Substitutions in a minibinder against a HypC/HybG/HupF chaperone

The binder covers a largely hydrophobic surface of its target, a bacterial hydrogenase formation chaperone of the HypC/HybG/HupF family. This surface runs from the N-terminal loop across neighbouring strands to a C-terminal helix edged with glutamates. All structures and changes in binding described here come from computation, not experiment.

Target sequence: MCLSIPSQVVELHAGQESVTVDTMGVKRKVSSHLMSEPLALGDYVLIHIGFVMNKIDKADALESLALYQEIVEKLEQEENVS

Starting binder, 79 residues: SAMRSFVRDFFREFRDEYLGGKATDKDVDDVVDALLDSGDPRAAVRAMRRTIRRVVSSERDRADIMHLFKLHFAAFLAQ

Predicted structure:
Amino acid sequence: MCLSIPSQVVELHAGQESVTVDTMGVKRKVSSHLMSEPLALGDYVLIHIGFVMNKIDKADALESLALYQEIVEKLEQEENVS
Amino acid sequence: SAMRSFVRDFFREFRDEYLGGKATDKDVDDVVDALLDSGDPRAAVRAMRRTIRRVVSSERDRADIMHLFKLHFAAFLAQ
């Protein structure tokens, strides 16, 4: 079961094997311990819960996020109806 | 059933990572029941929000965890 979501690396934590990622405005620190390649600022990555899985192409990341955001907006319609 | 187990695995994985032991197996089952009894994904969102509000004290953390839930759930629903 895949729970991975695309995110963008916005901070590198030298010596900690971790990065901070931004997922549609939510920033959080995740482990990069499993990565075989160094990460750089601005890289797009797939985040499985708690850690970076792999780098992904920017166009693919943006396409997936657009789809997921569309679904999120539908879920939020209940929140706006009282 | 196999469908219930599949749905529960998703919610349990999210709980384990973002809520930990603060949220119980009953909390997970409540979200599963909300989804399966209604057939409406938004019912699961409401149930998860209740759990998050009860076990997470920081307003910022509540908002962040809720947003991450919706994104992961959207990915789950898109499969």

Each mutant is compared with the template, the best design so far, which is initially the starting binder.

1. In binder helix 4, Ala74 rests against target Tyr68 and Ile71, while Phe76 has no stable contact. What do Ala74Tyr and Phe76Ile do together? Result: The pair is predicted to weaken binding. The mutant cannot be placed reliably on the target. Tyrosine may be too bulky here, but either substitution could be responsible.

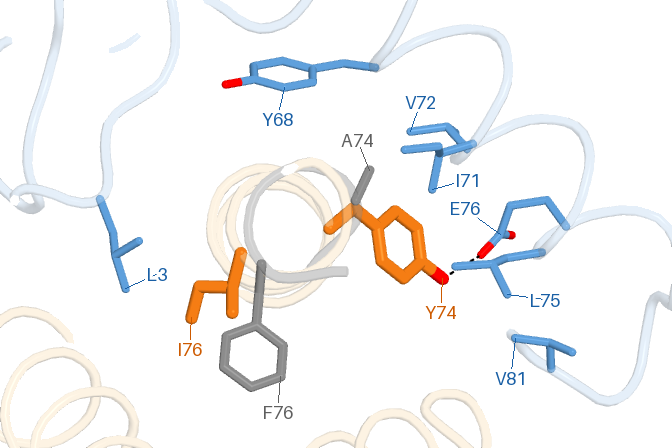
Ala74Tyr and Phe76Ile near target Tyr68 and Ile71, with old side chains gray, new ones orange and target residues blue. The close-ups each come from a single predicted structure, whose polar contacts are dashed; the description keeps to bonds found in a majority of the models.

2. Binder Glu17, in a loop, touches target Ile49. How does the shorter acid of Glu17Asp fare? Result: It is predicted to impair binding. Asp17 only grazes target Leu3 and Ile49, suggesting that reach matters even when charge is preserved.

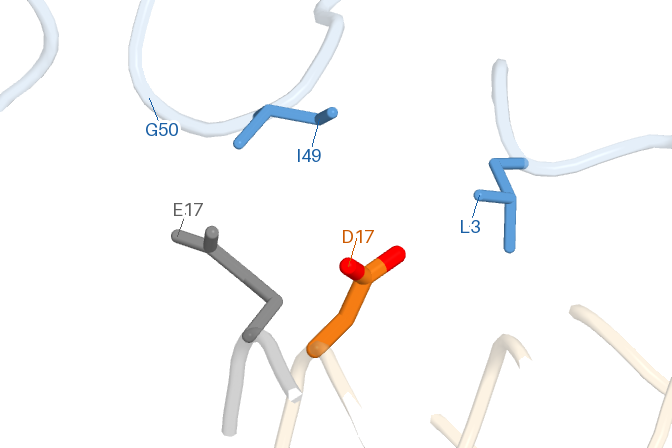
Glu17Asp beside target Leu3, Ile49 and Gly50.

3. Glu13 in binder helix 1 touches target Leu3 and Ile49 and hydrogen-bonds to His48; Arg49 in binder helix 3 forms a salt bridge with target Glu79. What follows from Glu13His with Arg49Ala? Result: This combination is predicted to diminish binding. His13 merely brushes target Met1 and Ile49, and Ala49 has no lasting partner. Losing either polar link could explain the decline.

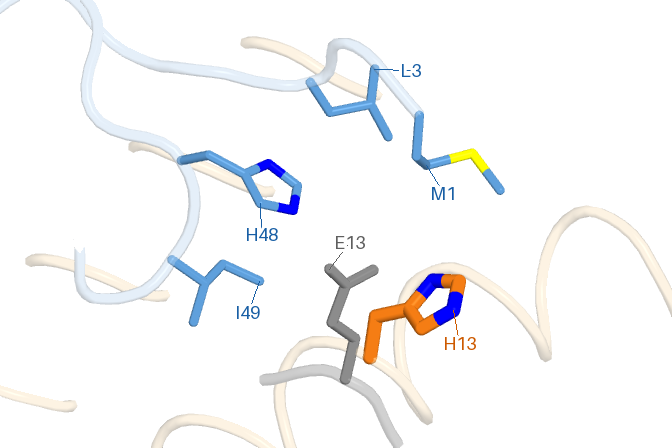
Glu13His near target Met1, Leu3, His48 and Ile49.

4. His67 in binder helix 4 lies against target Met24 and Val26. What is the effect of His67Arg? Result: The substitution is predicted to strengthen binding and enters the template. Arg67 retains only the Val26 contact, while binder Phe14 gains target Ile49. The flexible arginine may let the binder settle differently.

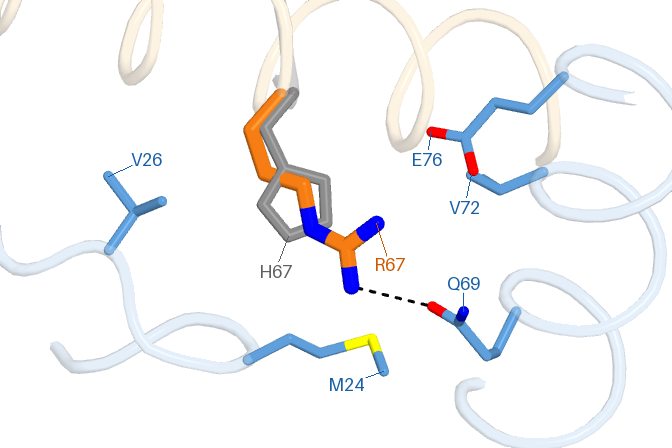
His67Arg with target Met24, Val26 and Glu76.

5. Also in helix 4, binder Asp64 touches target Val26, and binder Ala78 touches target Tyr68. How do Asp64Glu and Ala78Gly compare? Result: They are predicted to weaken binding greatly, and no reliable model of the complex emerges. Glycine may loosen the helix, or the longer acid may fit poorly beside Val26.

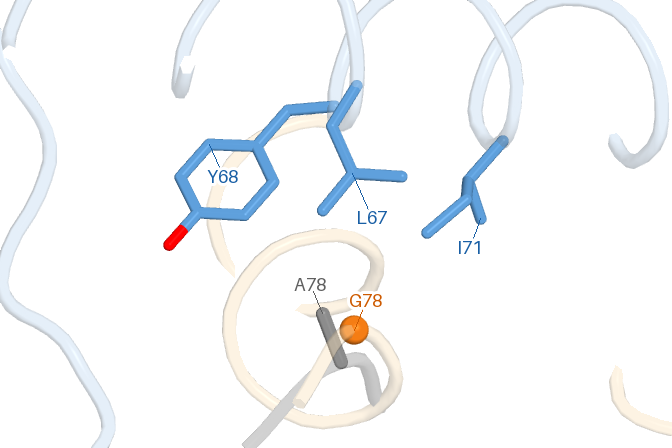
Ala78Gly facing target Leu67, Tyr68 and Ile71.

6. Arg42 in binder helix 3 contacts target Leu75. His72 in binder helix 4 touches target Ile5 and Ile49 and hydrogen-bonds to the Leu3 backbone. What happens with Arg42Glu and His72Glu? Result: Together they are predicted to impair binding severely. Glu42 meets the like charge of target Glu78, and Glu72 keeps only Ile5. Both repulsion and an acid in hydrophobic surroundings are plausible costs.

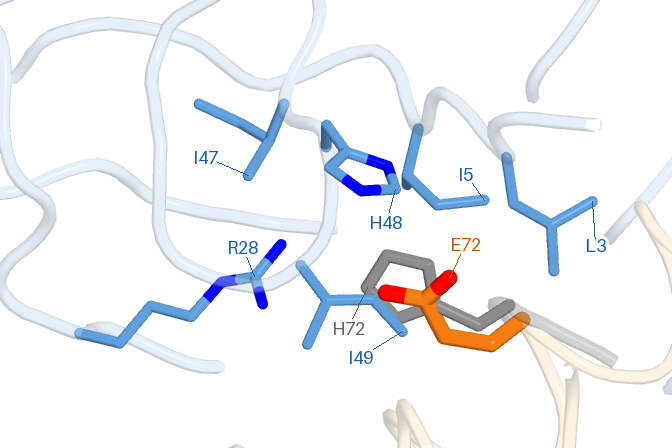
His72Glu among target Leu3, Ile5, Arg28 and Ile49.

7. Ser5 and Arg8 in binder helix 1 have no consistent target partners. Do Ser5Asp and Arg8Glu matter? Result: The pair is predicted to boost binding, and both are carried forward. Neither acid engages the target, but binder Glu13 switches its hydrogen bond from target His48 to the Ile49 backbone, and binder Phe14 and Glu17 now meet target Arg28. The benefit seems indirect, perhaps arising from the helix's altered charge.

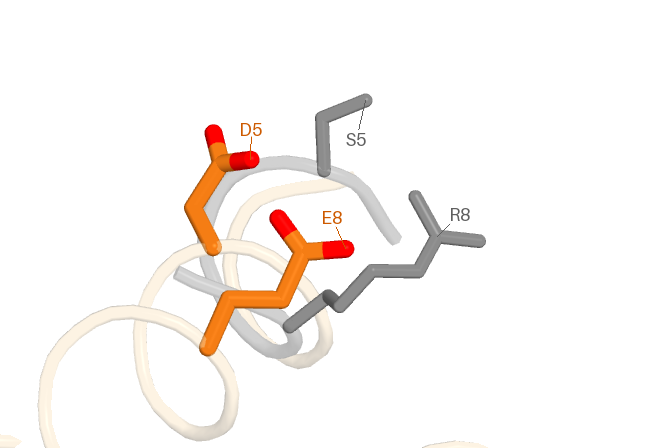
Ser5Asp and Arg8Glu, with the old binder overlaid on the new pose and no target residue close enough to draw.

8. Ala75 in binder helix 4 sits against target Tyr68. What does the added bulk of Ala75Val do? Result: It is predicted to diminish binding sharply. Valine reaches target Leu3 and Ile5 as well as Tyr68, but binder Phe14 and Glu17 lose their packing against target Arg28. A branched side chain probably crowds this spot, and valine also suits helices less well than alanine.

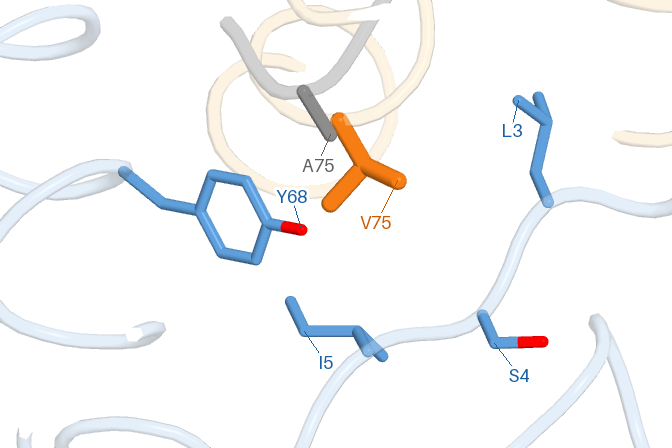
Ala75Val beside target Leu3, Ile5 and Tyr68.

9. Binder Ser57 occupies a loop with no stable target contact, while binder Asp64 leans on target Val26. What comes of Ser57Gly with Asp64Gln? Result: These substitutions are predicted to weaken binding substantially. Gly57 remains unengaged, and Gln64 scarcely reaches Val26. Both longer replacements for Asp64 accompany large losses, hinting that a short side chain fits best, although each comes with a potentially destabilizing glycine.

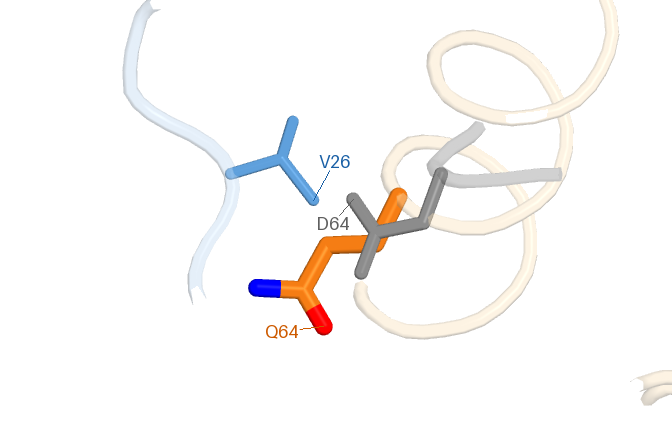
Asp64Gln next to target Val26.

10. Binder Arg42 touches target Leu75 and forms a salt bridge with Glu78; Phe73 in binder helix 4 skims Leu75. How does a mutant with Arg42Leu and Phe73Gln perform? Result: The changes are predicted to impair binding. Leu42 contacts target Leu75, Glu78 and Glu79 but cannot pair with their acids, and Gln73 loses its contact. Either the missing charge or the missing ring may be costly.

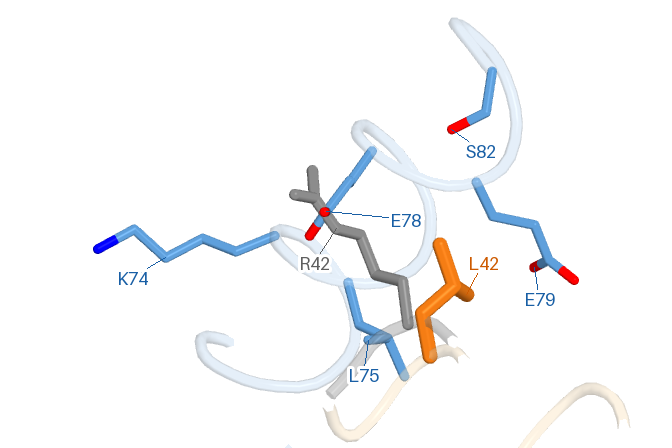
Arg42Leu near target Leu75, Glu78 and Glu79.

11. Binder loop residue Tyr18 grazes target Val26. Lys70 in binder helix 4 lies along target Val72 and forms salt bridges with Glu76 and Glu79. What about Tyr18Arg plus Lys70Met? Result: This pairing is predicted to diminish binding. Arg18 finds no steady partner, and Met70 touches target Val72 and Leu75. Hydrophobic contact may not repay the lost salt bridges, though removing the tyrosine could also contribute.

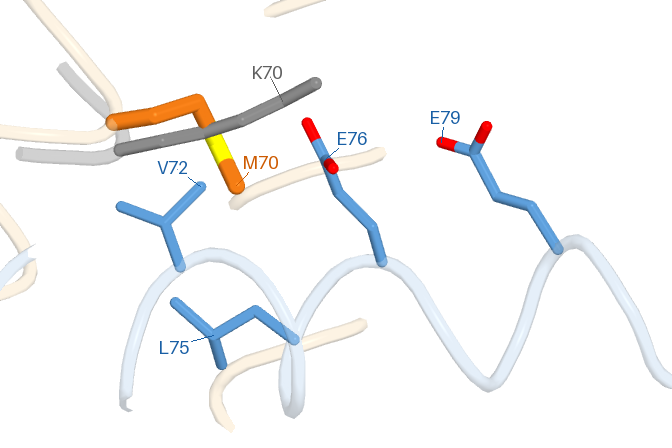
Lys70Met with target Val72, Leu75, Glu76 and Glu79.

12. Binder Glu13 now pairs with target Arg28, touches His48 and Ile49, and hydrogen-bonds to the Ile49 backbone. What does Glu13Ala do alone? Result: Trimming this side chain is predicted to weaken binding. Ala13 hardly reaches target Leu3 and Ile49, and binder Glu17 also loses its salt bridge to Arg28. Glu13 appears to organize this polar cluster.

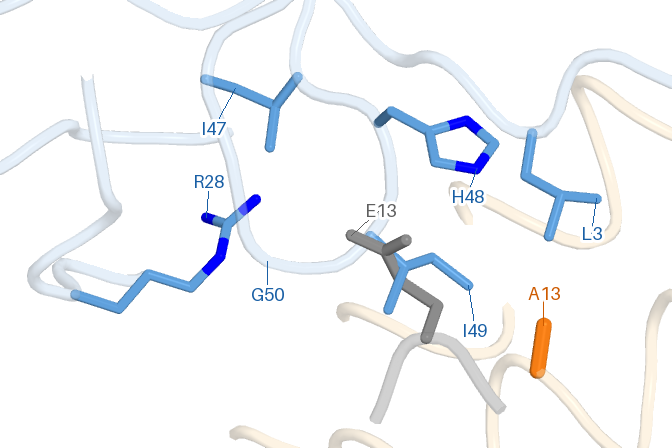
Glu13Ala among target Leu3, Arg28, His48 and Ile49.

13. Phe14 in binder helix 1 rests on target Arg28, and binder Ala78 on target Leu67 and Tyr68. How do Phe14Gln and Ala78Leu fare? Result: They are predicted to impair binding. Leu78 adds target Ile71, but Gln14 disengages and binder Glu13 loses its hold on target Ile49. Losses around helix 1 may outweigh the added packing, or leucine may itself be too large.

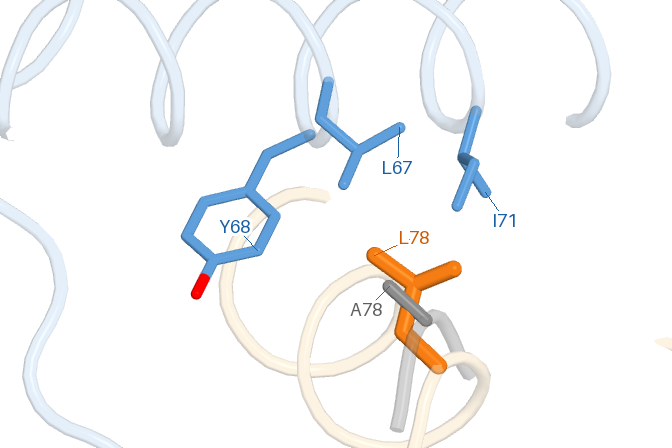
Ala78Leu facing target Leu67, Tyr68 and Ile71.

14. Binder Arg49 forms a salt bridge with target Glu79. What happens when Arg49Met removes the charge? Result: Binding is predicted to stay about the same, and the template keeps arginine. Met49 lies against Glu79, so the bridge seems dispensable, at least when a long side chain remains.

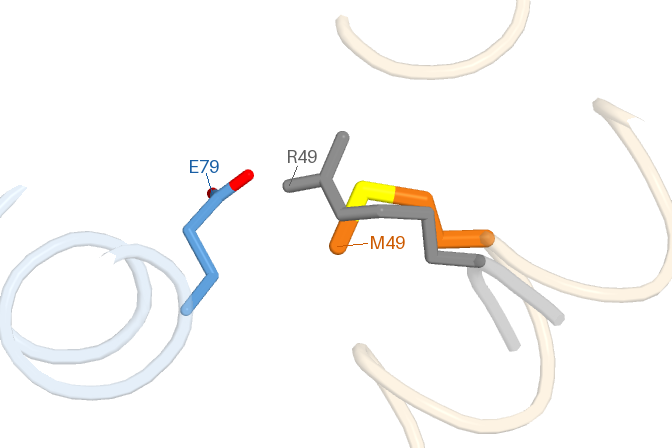
Arg49Met beside target Glu79.

15. Pro41 in binder helix 3 contacts target Leu75. How does Pro41Val compare? Result: Valine is predicted to diminish binding. It still touches Leu75, but neighbouring binder Arg42 no longer does. Proline's rigid ring may help position this part of the helix.

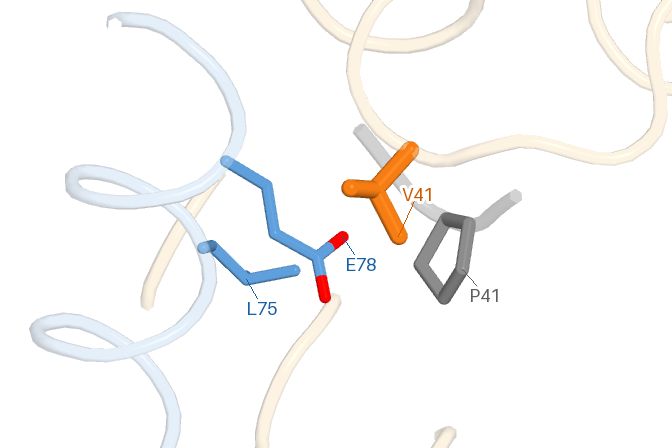
Pro41Val near target Leu75 and Glu78.

16. Leu77 in binder helix 4 lightly brushes target Ile71 and Leu75. What does Leu77Phe bring? Result: The larger residue is predicted to weaken binding. Phe77 makes no lasting target contact, and the contacts of helix 1 rearrange. The rigid ring may fit poorly and shift the binder.

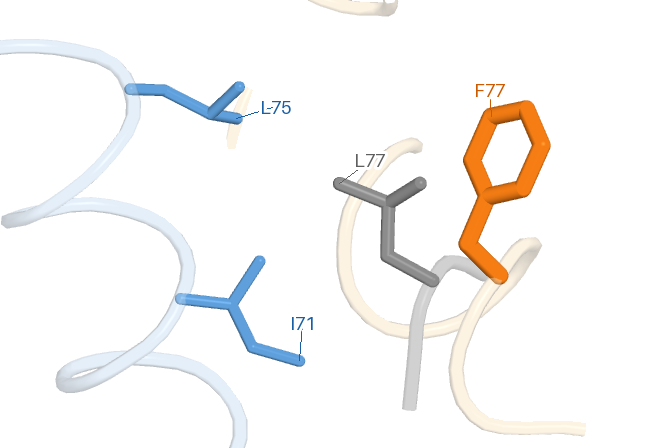
Leu77Phe beside target Ile71 and Leu75.

17. Binder Glu17 forms a salt bridge with target Arg28, as binder Lys70 does with target Glu76 and Glu79. What is the effect of Glu17Tyr with Lys70Tyr? Result: The two tyrosines are predicted to impair binding. Tyr17 touches target Ile49 and Gly50 and hydrogen-bonds to the Lys29 backbone. Tyr70 touches target Val72, Leu75 and Glu76 and hydrogen-bonds to Glu79. Complementary charge probably serves better at one or both sites.

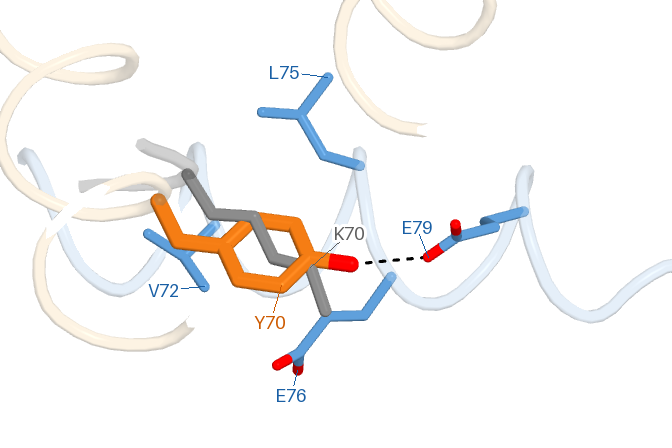
Lys70Tyr with target Val72, Leu75, Glu76 and Glu79.

18. Arg12 in binder helix 1 and Asp25 in binder helix 2 lack stable target contacts. What follows from Arg12Glu and Asp25Ser? Result: The pair is predicted to improve binding, and this mutant becomes the template. Neither new residue engages the target, and binder Arg42 loses its salt bridge to target Glu78, so the contacts do not explain the gain.

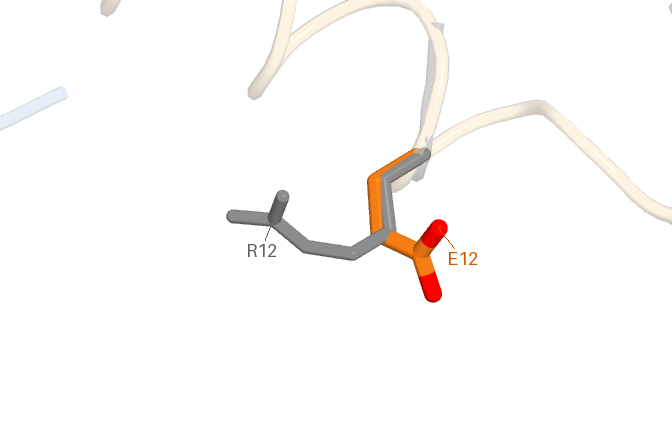
Arg12Glu, with no target residue near enough to draw.

The best design is mutant 18, which carries Ser5Asp, Arg8Glu, Arg12Glu, Asp25Ser and His67Arg. Together these are predicted to strengthen binding greatly over the start, with a confidently modelled interface.

Final sequence: SAMRDFVEDFFEEFRDEYLGGKATSKDVDDVVDALLDSGDPRAAVRAMRRTIRRVVSSERDRADIMRLFKLHFAAFLAQ

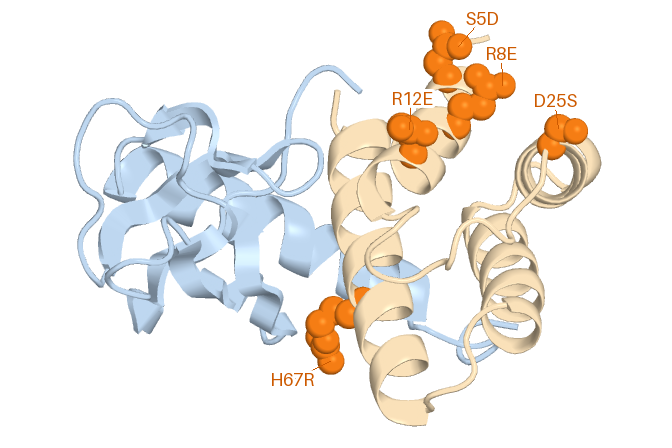
The final complex, with the target pale blue, the binder pale orange and side chains that differ from the start as orange spheres.

Against this target, the predictions favor a close hydrophobic fit along binder helix 4. Leu68 covers target Thr23 and Val26, Leu71 meets target Ile5, Met24 and Val72, and His72 lies against target Met1 and Ile5. Small alanines at binder positions 74 and 75 face target Tyr68, while binder Arg42, Val45 and Phe73 gather around target Leu75. Beside target Val26, arginine is preferred to histidine at position 67, and the short Asp64 seems worth keeping.

Around this core, the predictions favor complementary polar groups: glutamates at binder positions 13 and 17, alongside Phe14, for the patch formed by target Arg28, His48 and Ile49, and probably Lys70 and Arg42 toward the acidic target helix. Acids at binder positions 5, 8 and 12 accompany predicted gains, though none is tested alone. The changes to avoid are shortening Glu13 or Glu17, adding bulk at positions 75 or 77, and exchanging Pro41 for valine. Paired substitutions also cast doubt on acids at 42 or 72, tyrosine at 74 and glycine at 57 or 78.